The target is an RPA family protein from Methanococcus voltae, possibly a single domain of it.

Target sequence: MALTRSVGIRLPISEIRNGTYIETSGQWESNYIESEKYGKITRVVLYGIISSKYTNLVKEFSAYTIDDLTEEVRVVGFKGMSKIMNEFEKDDIVLIIGKVKKDKENEIYISPEIIKNVSIDNMILNTIENF

Starting nanobody, numbered sequentially along the chain: QVQLVESGGGLVQAGGSLRLSCTASGYIYNIRLMAWYRQAPGKERELVAAITYGGRKIYADSVKGRFTISRDNTKNTVSLQMDSLKPEDTAVYYCNAVILPGGSPTFEQFWGQGTQVTVSS

Every structure and every effect on binding described here comes from computation, and none has been measured.

The first round puts glutamine in place of Thr52, in the binder's CDR2, and the predicted result is a large loss of binding relative to the starting design, which is the initial reference. The threonine only grazes the target's Ile49 and Leu69, and with glutamine the binder has no reliable modelled position on the target. A longer polar side chain may fit poorly beside these hydrophobic residues, although such light contacts do not account for so large an effect. The threonine stays.

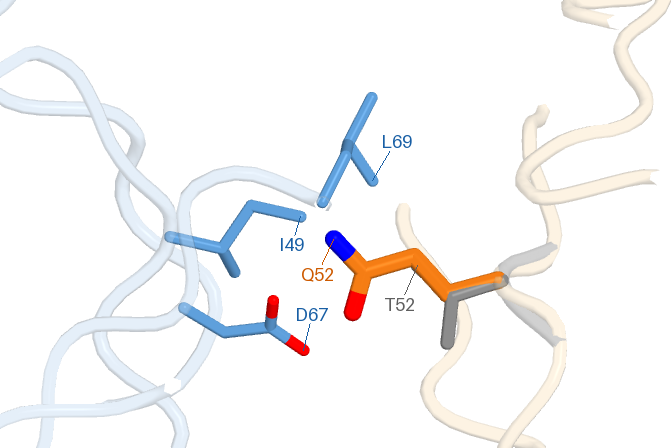
Glutamine in place of Thr52, overlaid on the reference pose near the target's Ile49, Asp67 and Leu69, with the old side chain gray, the new one orange and target residues blue. Dashes in these pictures mark polar contacts in a single prediction; the discussion ignores those that don't recur across predictions.

Adding tryptophan in place of Leu33 in CDR1, together with threonine in place of Ile58 in CDR2, should make binding much weaker. In the reference, Leu33 rests against the target's Leu69, and Ile58 against its Ile49 and Ile93. The variant cannot be placed with confidence. The bulky indole could crowd its site, and threonine offers less hydrophobic surface than isoleucine, but the round does not separate these possibilities. Neither replacement is kept.

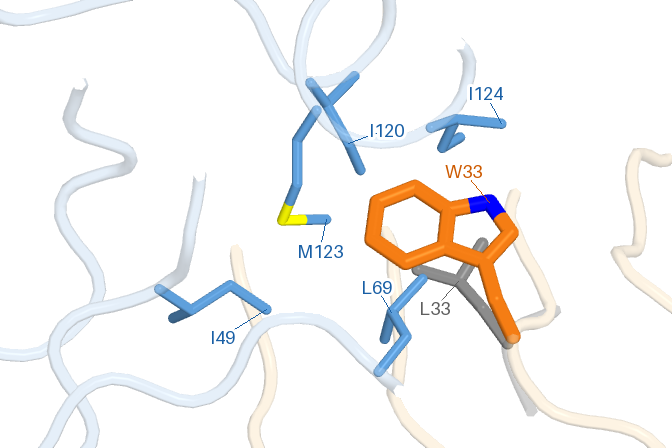
Tryptophan in place of Leu33, overlaid on the reference pose among the target's Ile49, Leu69, Ile120, Met123 and Ile124.

Carrying isoleucine in place of Pro105, in CDR3, the binder forms a predicted interaction that roughly matches that of the reference. Proline and isoleucine alike make only glancing contact with the target's Phe131. The position seems to lie at the rim of the interface, where a larger hydrophobic group finds little to cover. The reference is unchanged.

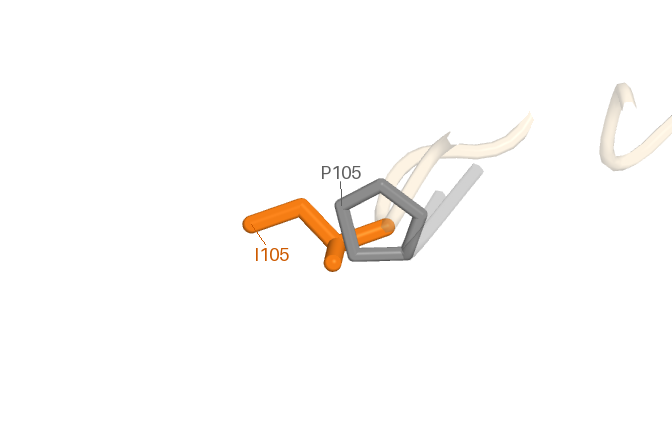
Isoleucine in place of Pro105, with no target residue near enough to be drawn.

Were the binder to take on glycine in place of Gln109, also in CDR3, the expected result would be a large loss of binding. The glutamine brushes Ile124 and Ile128 on the target's helix, and without it no dependable complex emerges. Those faint contacts hardly explain the loss. Glycine frees the backbone as well as removing the side chain, so it may unsettle the loop. Gln109 is retained.

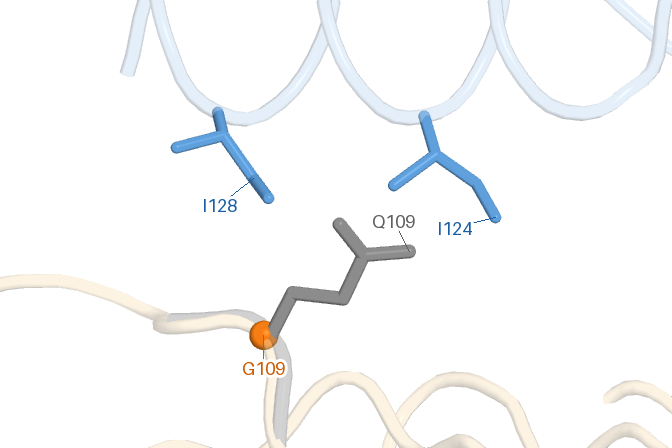
Glycine in place of Gln109, overlaid on the reference pose beside the target's Ile124 and Ile128.

Introducing tyrosine in place of Ile58 and histidine in place of Phe107, in CDR3, should weaken binding greatly. The original residues both make hydrophobic contacts, Ile58 with Ile49 and Ile93 on the target's strands and Phe107 with the target's Phe131. The variant's position on the target is uncertain, so its contacts cannot be described. Tyrosine may be too large for the first site, or histidine too polar for the second, and the pair is discarded.

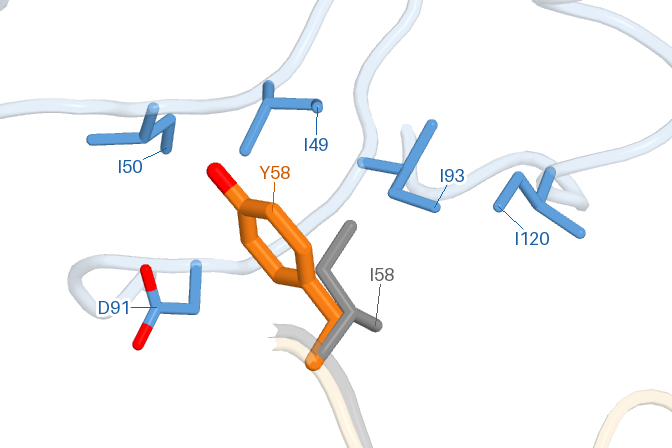
Tyrosine in place of Ile58, overlaid on the reference pose near the target's Ile49, Asp91, Ile93 and Ile120.

With valine in place of Leu33 and glutamate in place of Pro105, the binder's predicted interaction is far weaker than that of the reference. Again there is no trustworthy pose. The shorter valine might fail to reach the target's Leu69, while glutamate brings a negative charge toward a target surface that already has several acidic residues. Position 105 tolerates isoleucine, but that says little about a charged residue, so the cause remains open. Both replacements are dropped.

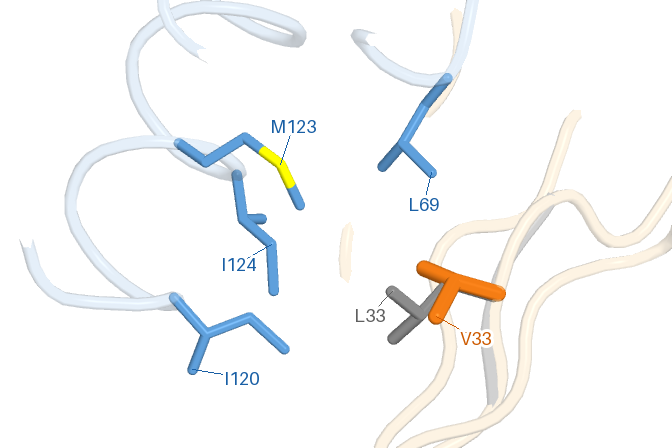
Valine in place of Leu33, overlaid on the reference pose near the target's Leu69, Ile120, Met123 and Ile124.

If the binder takes on leucine in place of Phe107, the predicted result is an improvement in binding. Leucine lies against the target's Phe131 just as phenylalanine does, so the contacts alone do not explain the gain. The site evidently needs no aromatic ring, and a smaller, more flexible hydrophobic side chain may settle against Phe131 more easily. This variant becomes the reference.

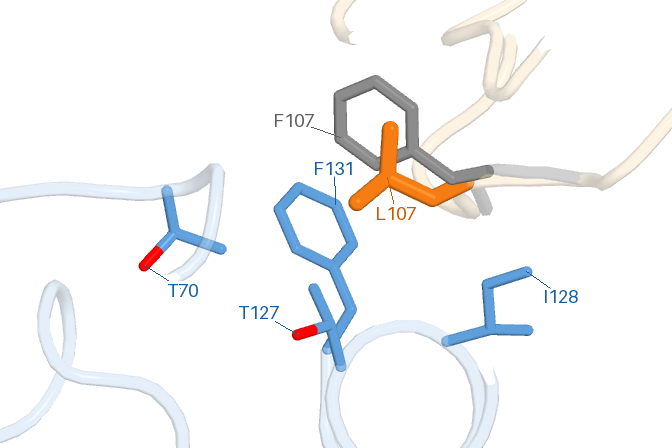
Leucine in place of Phe107, with the target's Thr70, Thr127, Ile128 and Phe131.

Adding phenylalanine in place of Tyr53, in CDR2, should make binding about the same. The tyrosine leans on the target's Leu69, whereas the phenylalanine, which lacks only the hydroxyl group, holds no consistent contact. Since that contact disappears at no apparent cost, it probably contributes little. The reference keeps its tyrosine.

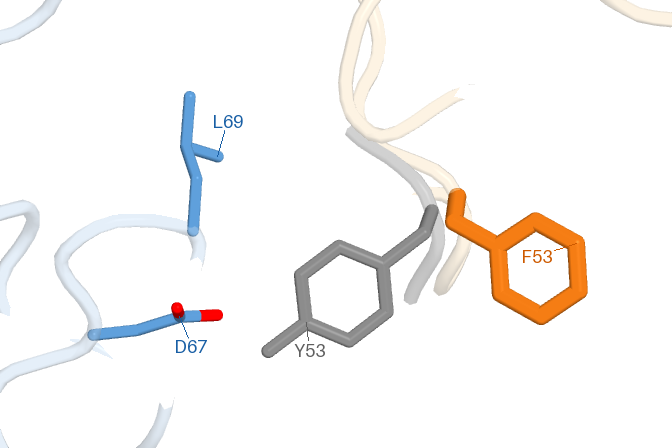
Phenylalanine in place of Tyr53, near the target's Asp67 and Leu69.

Carrying alanine in place of Arg56, in CDR2, the binder forms a predicted interaction stronger than that of the reference. The arginine looks well engaged: it lies against the target's Ser51, hydrogen bonds to that residue's backbone and forms salt bridges with Asp67 and Glu72. Alanine gives all this up and only skims the target's Ile49 and Asp91, while the binder's Leu33 gains contact with the target's Ile124. A long charged side chain must shed water and lose flexibility to bind, and here its salt bridges may not repay that cost. Removing its bulk may also let the binder sit closer. Ala56 is carried forward.

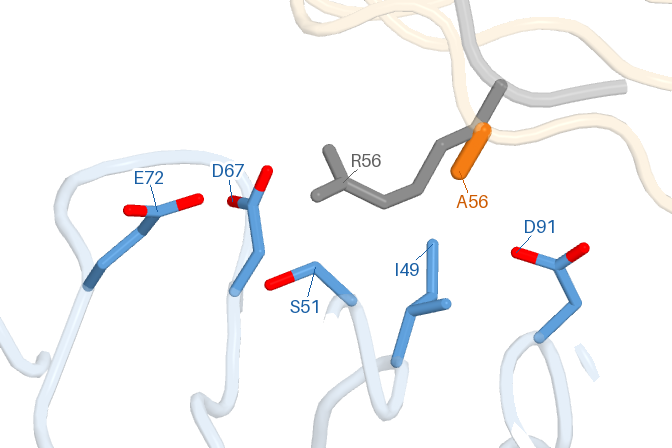
Alanine in place of Arg56, with the target's Ile49, Ser51, Asp67, Glu72 and Asp91.

Were isoleucine to stand in place of Glu108, in CDR3, the model predicts a loss of binding. The glutamate only just reaches the target's Ile128, and isoleucine makes no lasting contact at all. The larger changes occur nearby. The binder's Leu107 leaves Phe131 for the target's Leu69 and Thr70, and its Leu100 also meets Thr70, while its Leu33 and Val98 both lose contact with the target's Ile124. This suggests that CDR3 shifts away from the helix, and that the new contacts with the target's loop are a poor exchange. Glu108 stays.

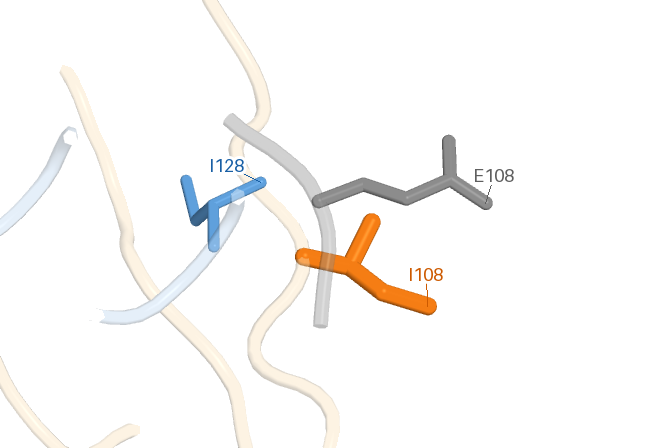
Isoleucine in place of Glu108, beside the target's Ile128.

Adding arginine in place of Gly54 and threonine in place of Ile58, both in CDR2, should make binding tighter. Where glycine has no regular partner, arginine forms a salt bridge with the target's Glu71 and lies along Glu72. Threonine gives up the isoleucine's packing with Ile49 but keeps Ile93, and adds a hydrogen bond to the backbone of the target's Asp91. Elsewhere, the binder's Thr52 now packs against and hydrogen bonds to Asp67, and its Arg32 reaches Phe131.

Both replacements suit their surroundings, with a positive charge facing an acidic patch and a small polar residue at the edge of a hydrophobic one, but neither can take the credit alone. The result does show that threonine at position 58 can be accommodated, which casts suspicion on the tryptophan that accompanied it earlier. The double variant becomes the reference.

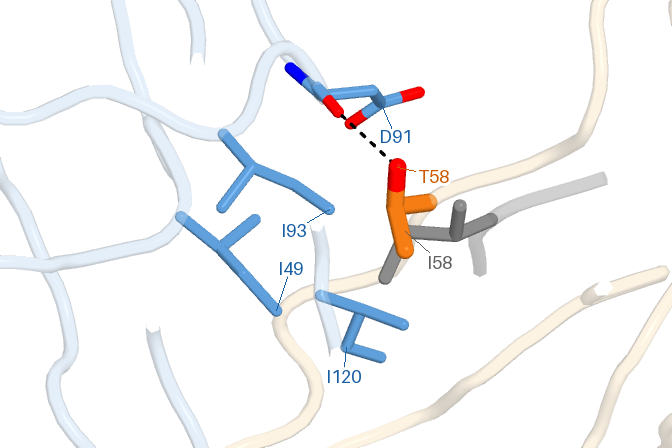
Threonine in place of Ile58, with the target's Ile49, Asp91, Ile93 and Ile120.

Carrying lysine in place of Ala56 and phenylalanine in place of Leu107, the binder is expected to interact far more weakly than the reference does. Ala56 by now nestles against the target's Ile49, Ser51 and Asp67. Lysine touches Ser51 and hydrogen bonds to its backbone, much as arginine does at this position, but it also brings its positive charge close to the target's Lys90. Phenylalanine keeps the contact with Phe131. The binder's Thr52 loses its hold on Asp67 and its Arg32 loses Phe131, although Tyr53 gains contact with Leu69 and Arg54 forms a salt bridge with Asp67. Charge repulsion and renewed bulk at position 56 are plausible causes, but the return to phenylalanine undoes an earlier gain and may share the blame. Neither replacement is adopted.

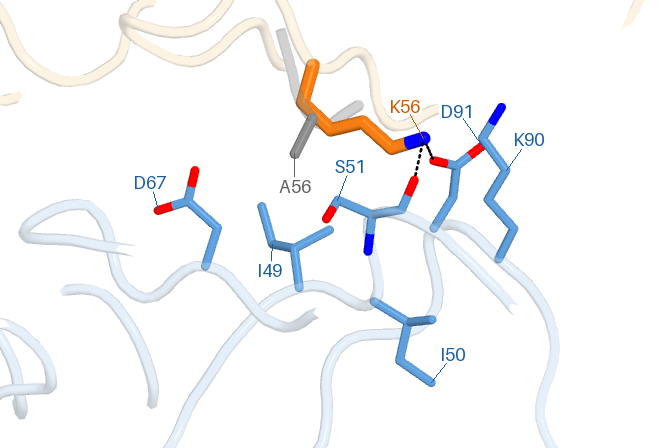
Lysine in place of Ala56, with the target's Ile49, Ser51, Asp67, Lys90 and Asp91.

Were the binder to take on tyrosine in place of Val98 and leucine in place of Thr106, both in CDR3, the predicted result would be a loss of binding. Tyrosine covers the same target residues as valine, Ile124 and Ile128, and leucine loses the threonine's faint touch on Phe131. Around them, the binder's Tyr37 loses its hydrogen bond to Asp121, its Gln109 parts from Ile124 and its Arg32 stops packing against Leu69. New contacts of the binder's Arg54 with Glu71, and a salt bridge from its Lys64 to the target's Asp92, apparently do not compensate. The larger ring may push the binder off the helix, though its effect is not isolated. The reference stands.

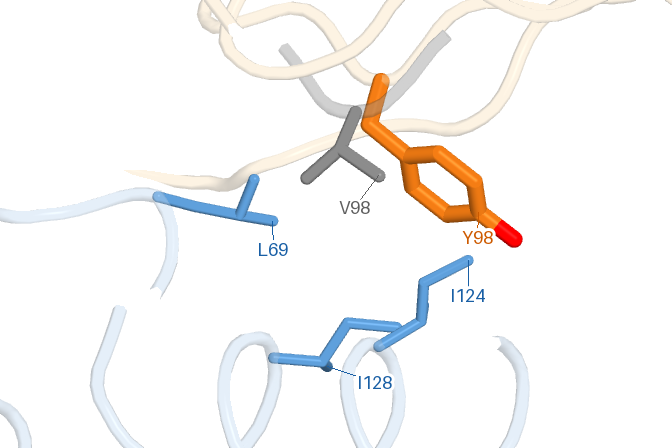
Tyrosine in place of Val98, with the target's Leu69, Ile124 and Ile128.

Introducing methionine in place of Leu33 and phenylalanine in place of Arg54 should leave binding essentially unchanged. Methionine, flexible and similar in size to leucine, meets the same target residues, Leu69, Ile120 and Ile124. Phenylalanine cannot form the salt bridge with Glu71, but spreads across the target's Asp67, Thr70, Glu71 and Glu72. Unless the two replacements offset each other, broad packing can substitute for charge at position 54. The reference keeps Leu33 and Arg54.

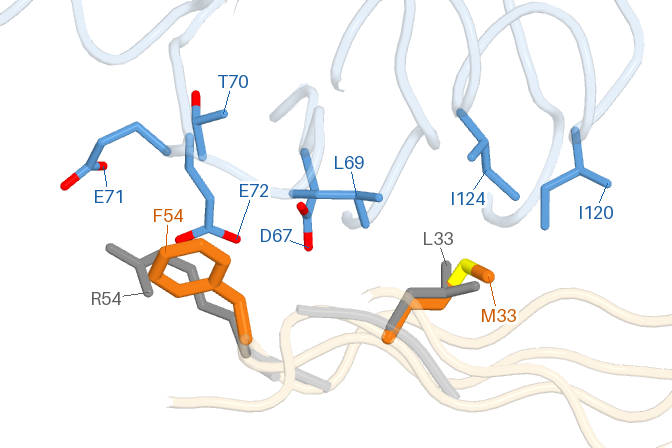
Phenylalanine in place of Arg54 and methionine in place of Leu33, with the target's Asp67, Leu69, Thr70, Glu71, Glu72, Ile120 and Ile124.

Carrying serine in place of Arg54, the binder forms a predicted interaction weaker than that of the reference. Serine hydrogen bonds to the target's Asp67 but loses the arginine's contacts with Glu71 and Glu72. The binder's Lys57 gains a backbone hydrogen bond with Asp91, while its Ala56 loses contact with Asp67 and its Arg32 with Phe131. Taken with the phenylalanine variant, this suggests that position 54 benefits from a side chain large enough to reach the two glutamates. Arg54 is retained.

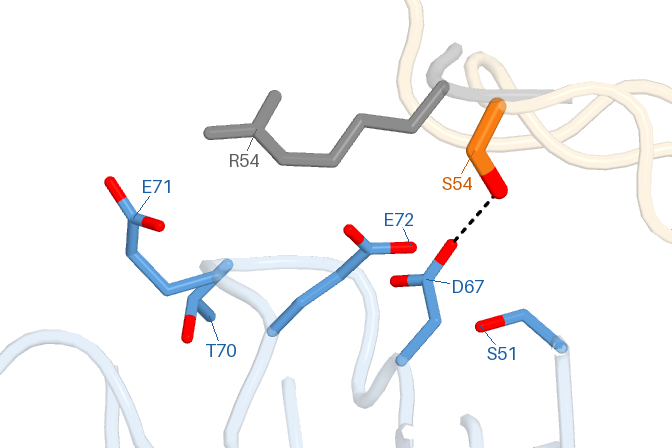
Serine in place of Arg54, with the target's Ser51, Asp67, Thr70, Glu71 and Glu72.

The best design overall has arginine in place of Gly54, alanine in place of Arg56, threonine in place of Ile58 and leucine in place of Phe107. It is predicted to bind far better than the starting nanobody, and its interface is modelled with confidence.

Final sequence: QVQLVESGGGLVQAGGSLRLSCTASGYIYNIRLMAWYRQAPGKERELVAAITYRGAKTYADSVKGRFTISRDNTKNTVSLQMDSLKPEDTAVYYCNAVILPGGSPTLEQFWGQGTQVTVSS

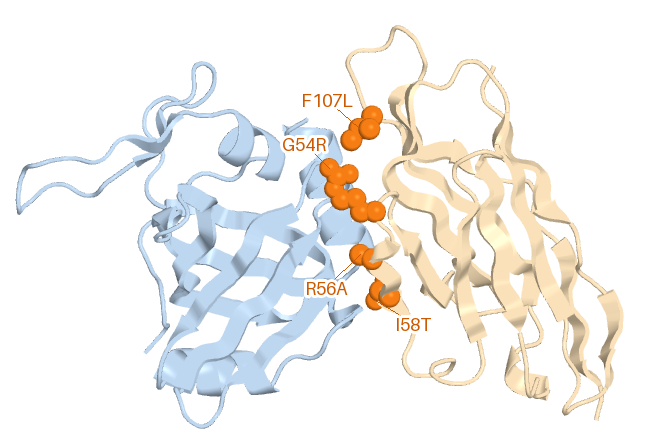
The final complex, with the target pale blue, the binder pale orange and the side chains that differ from the start shown as orange spheres.

The predictions favor a binder that covers the target's Leu69, the helix face formed by Ile120, Ile124 and Ile128, and the neighboring Phe131 with hydrophobic side chains of moderate size. Leucine, or probably methionine, suits binder position 33, valine suits 98 and leucine suits 107. The binder's Leu47 adds packing against Ile120, Leu100 against Phe131 and Gln109 against Ile124. Its Tyr37 hydrogen bonds to Asp121, and its Arg32 to the backbone of Leu69.

Along the target's strands and acidic patch, the predictions favor small residues in CDR2 with one long side chain among them. Thr52 hydrogen bonds to Asp67, Ala56 fits closely against Ile49, Ser51 and Asp67, and Thr58 spans Ile93 and the backbone of Asp91, while a large residue at position 54, arginine or possibly phenylalanine, reaches Glu71 and Glu72. They disfavor a long positive side chain at 56, even one that makes salt bridges, as well as glutamine at 52, serine at 54, isoleucine at 108 and glycine at 109. Bulky aromatic residues at 33, 58 and 98 also appear unfavorable, though each is tested only alongside another replacement.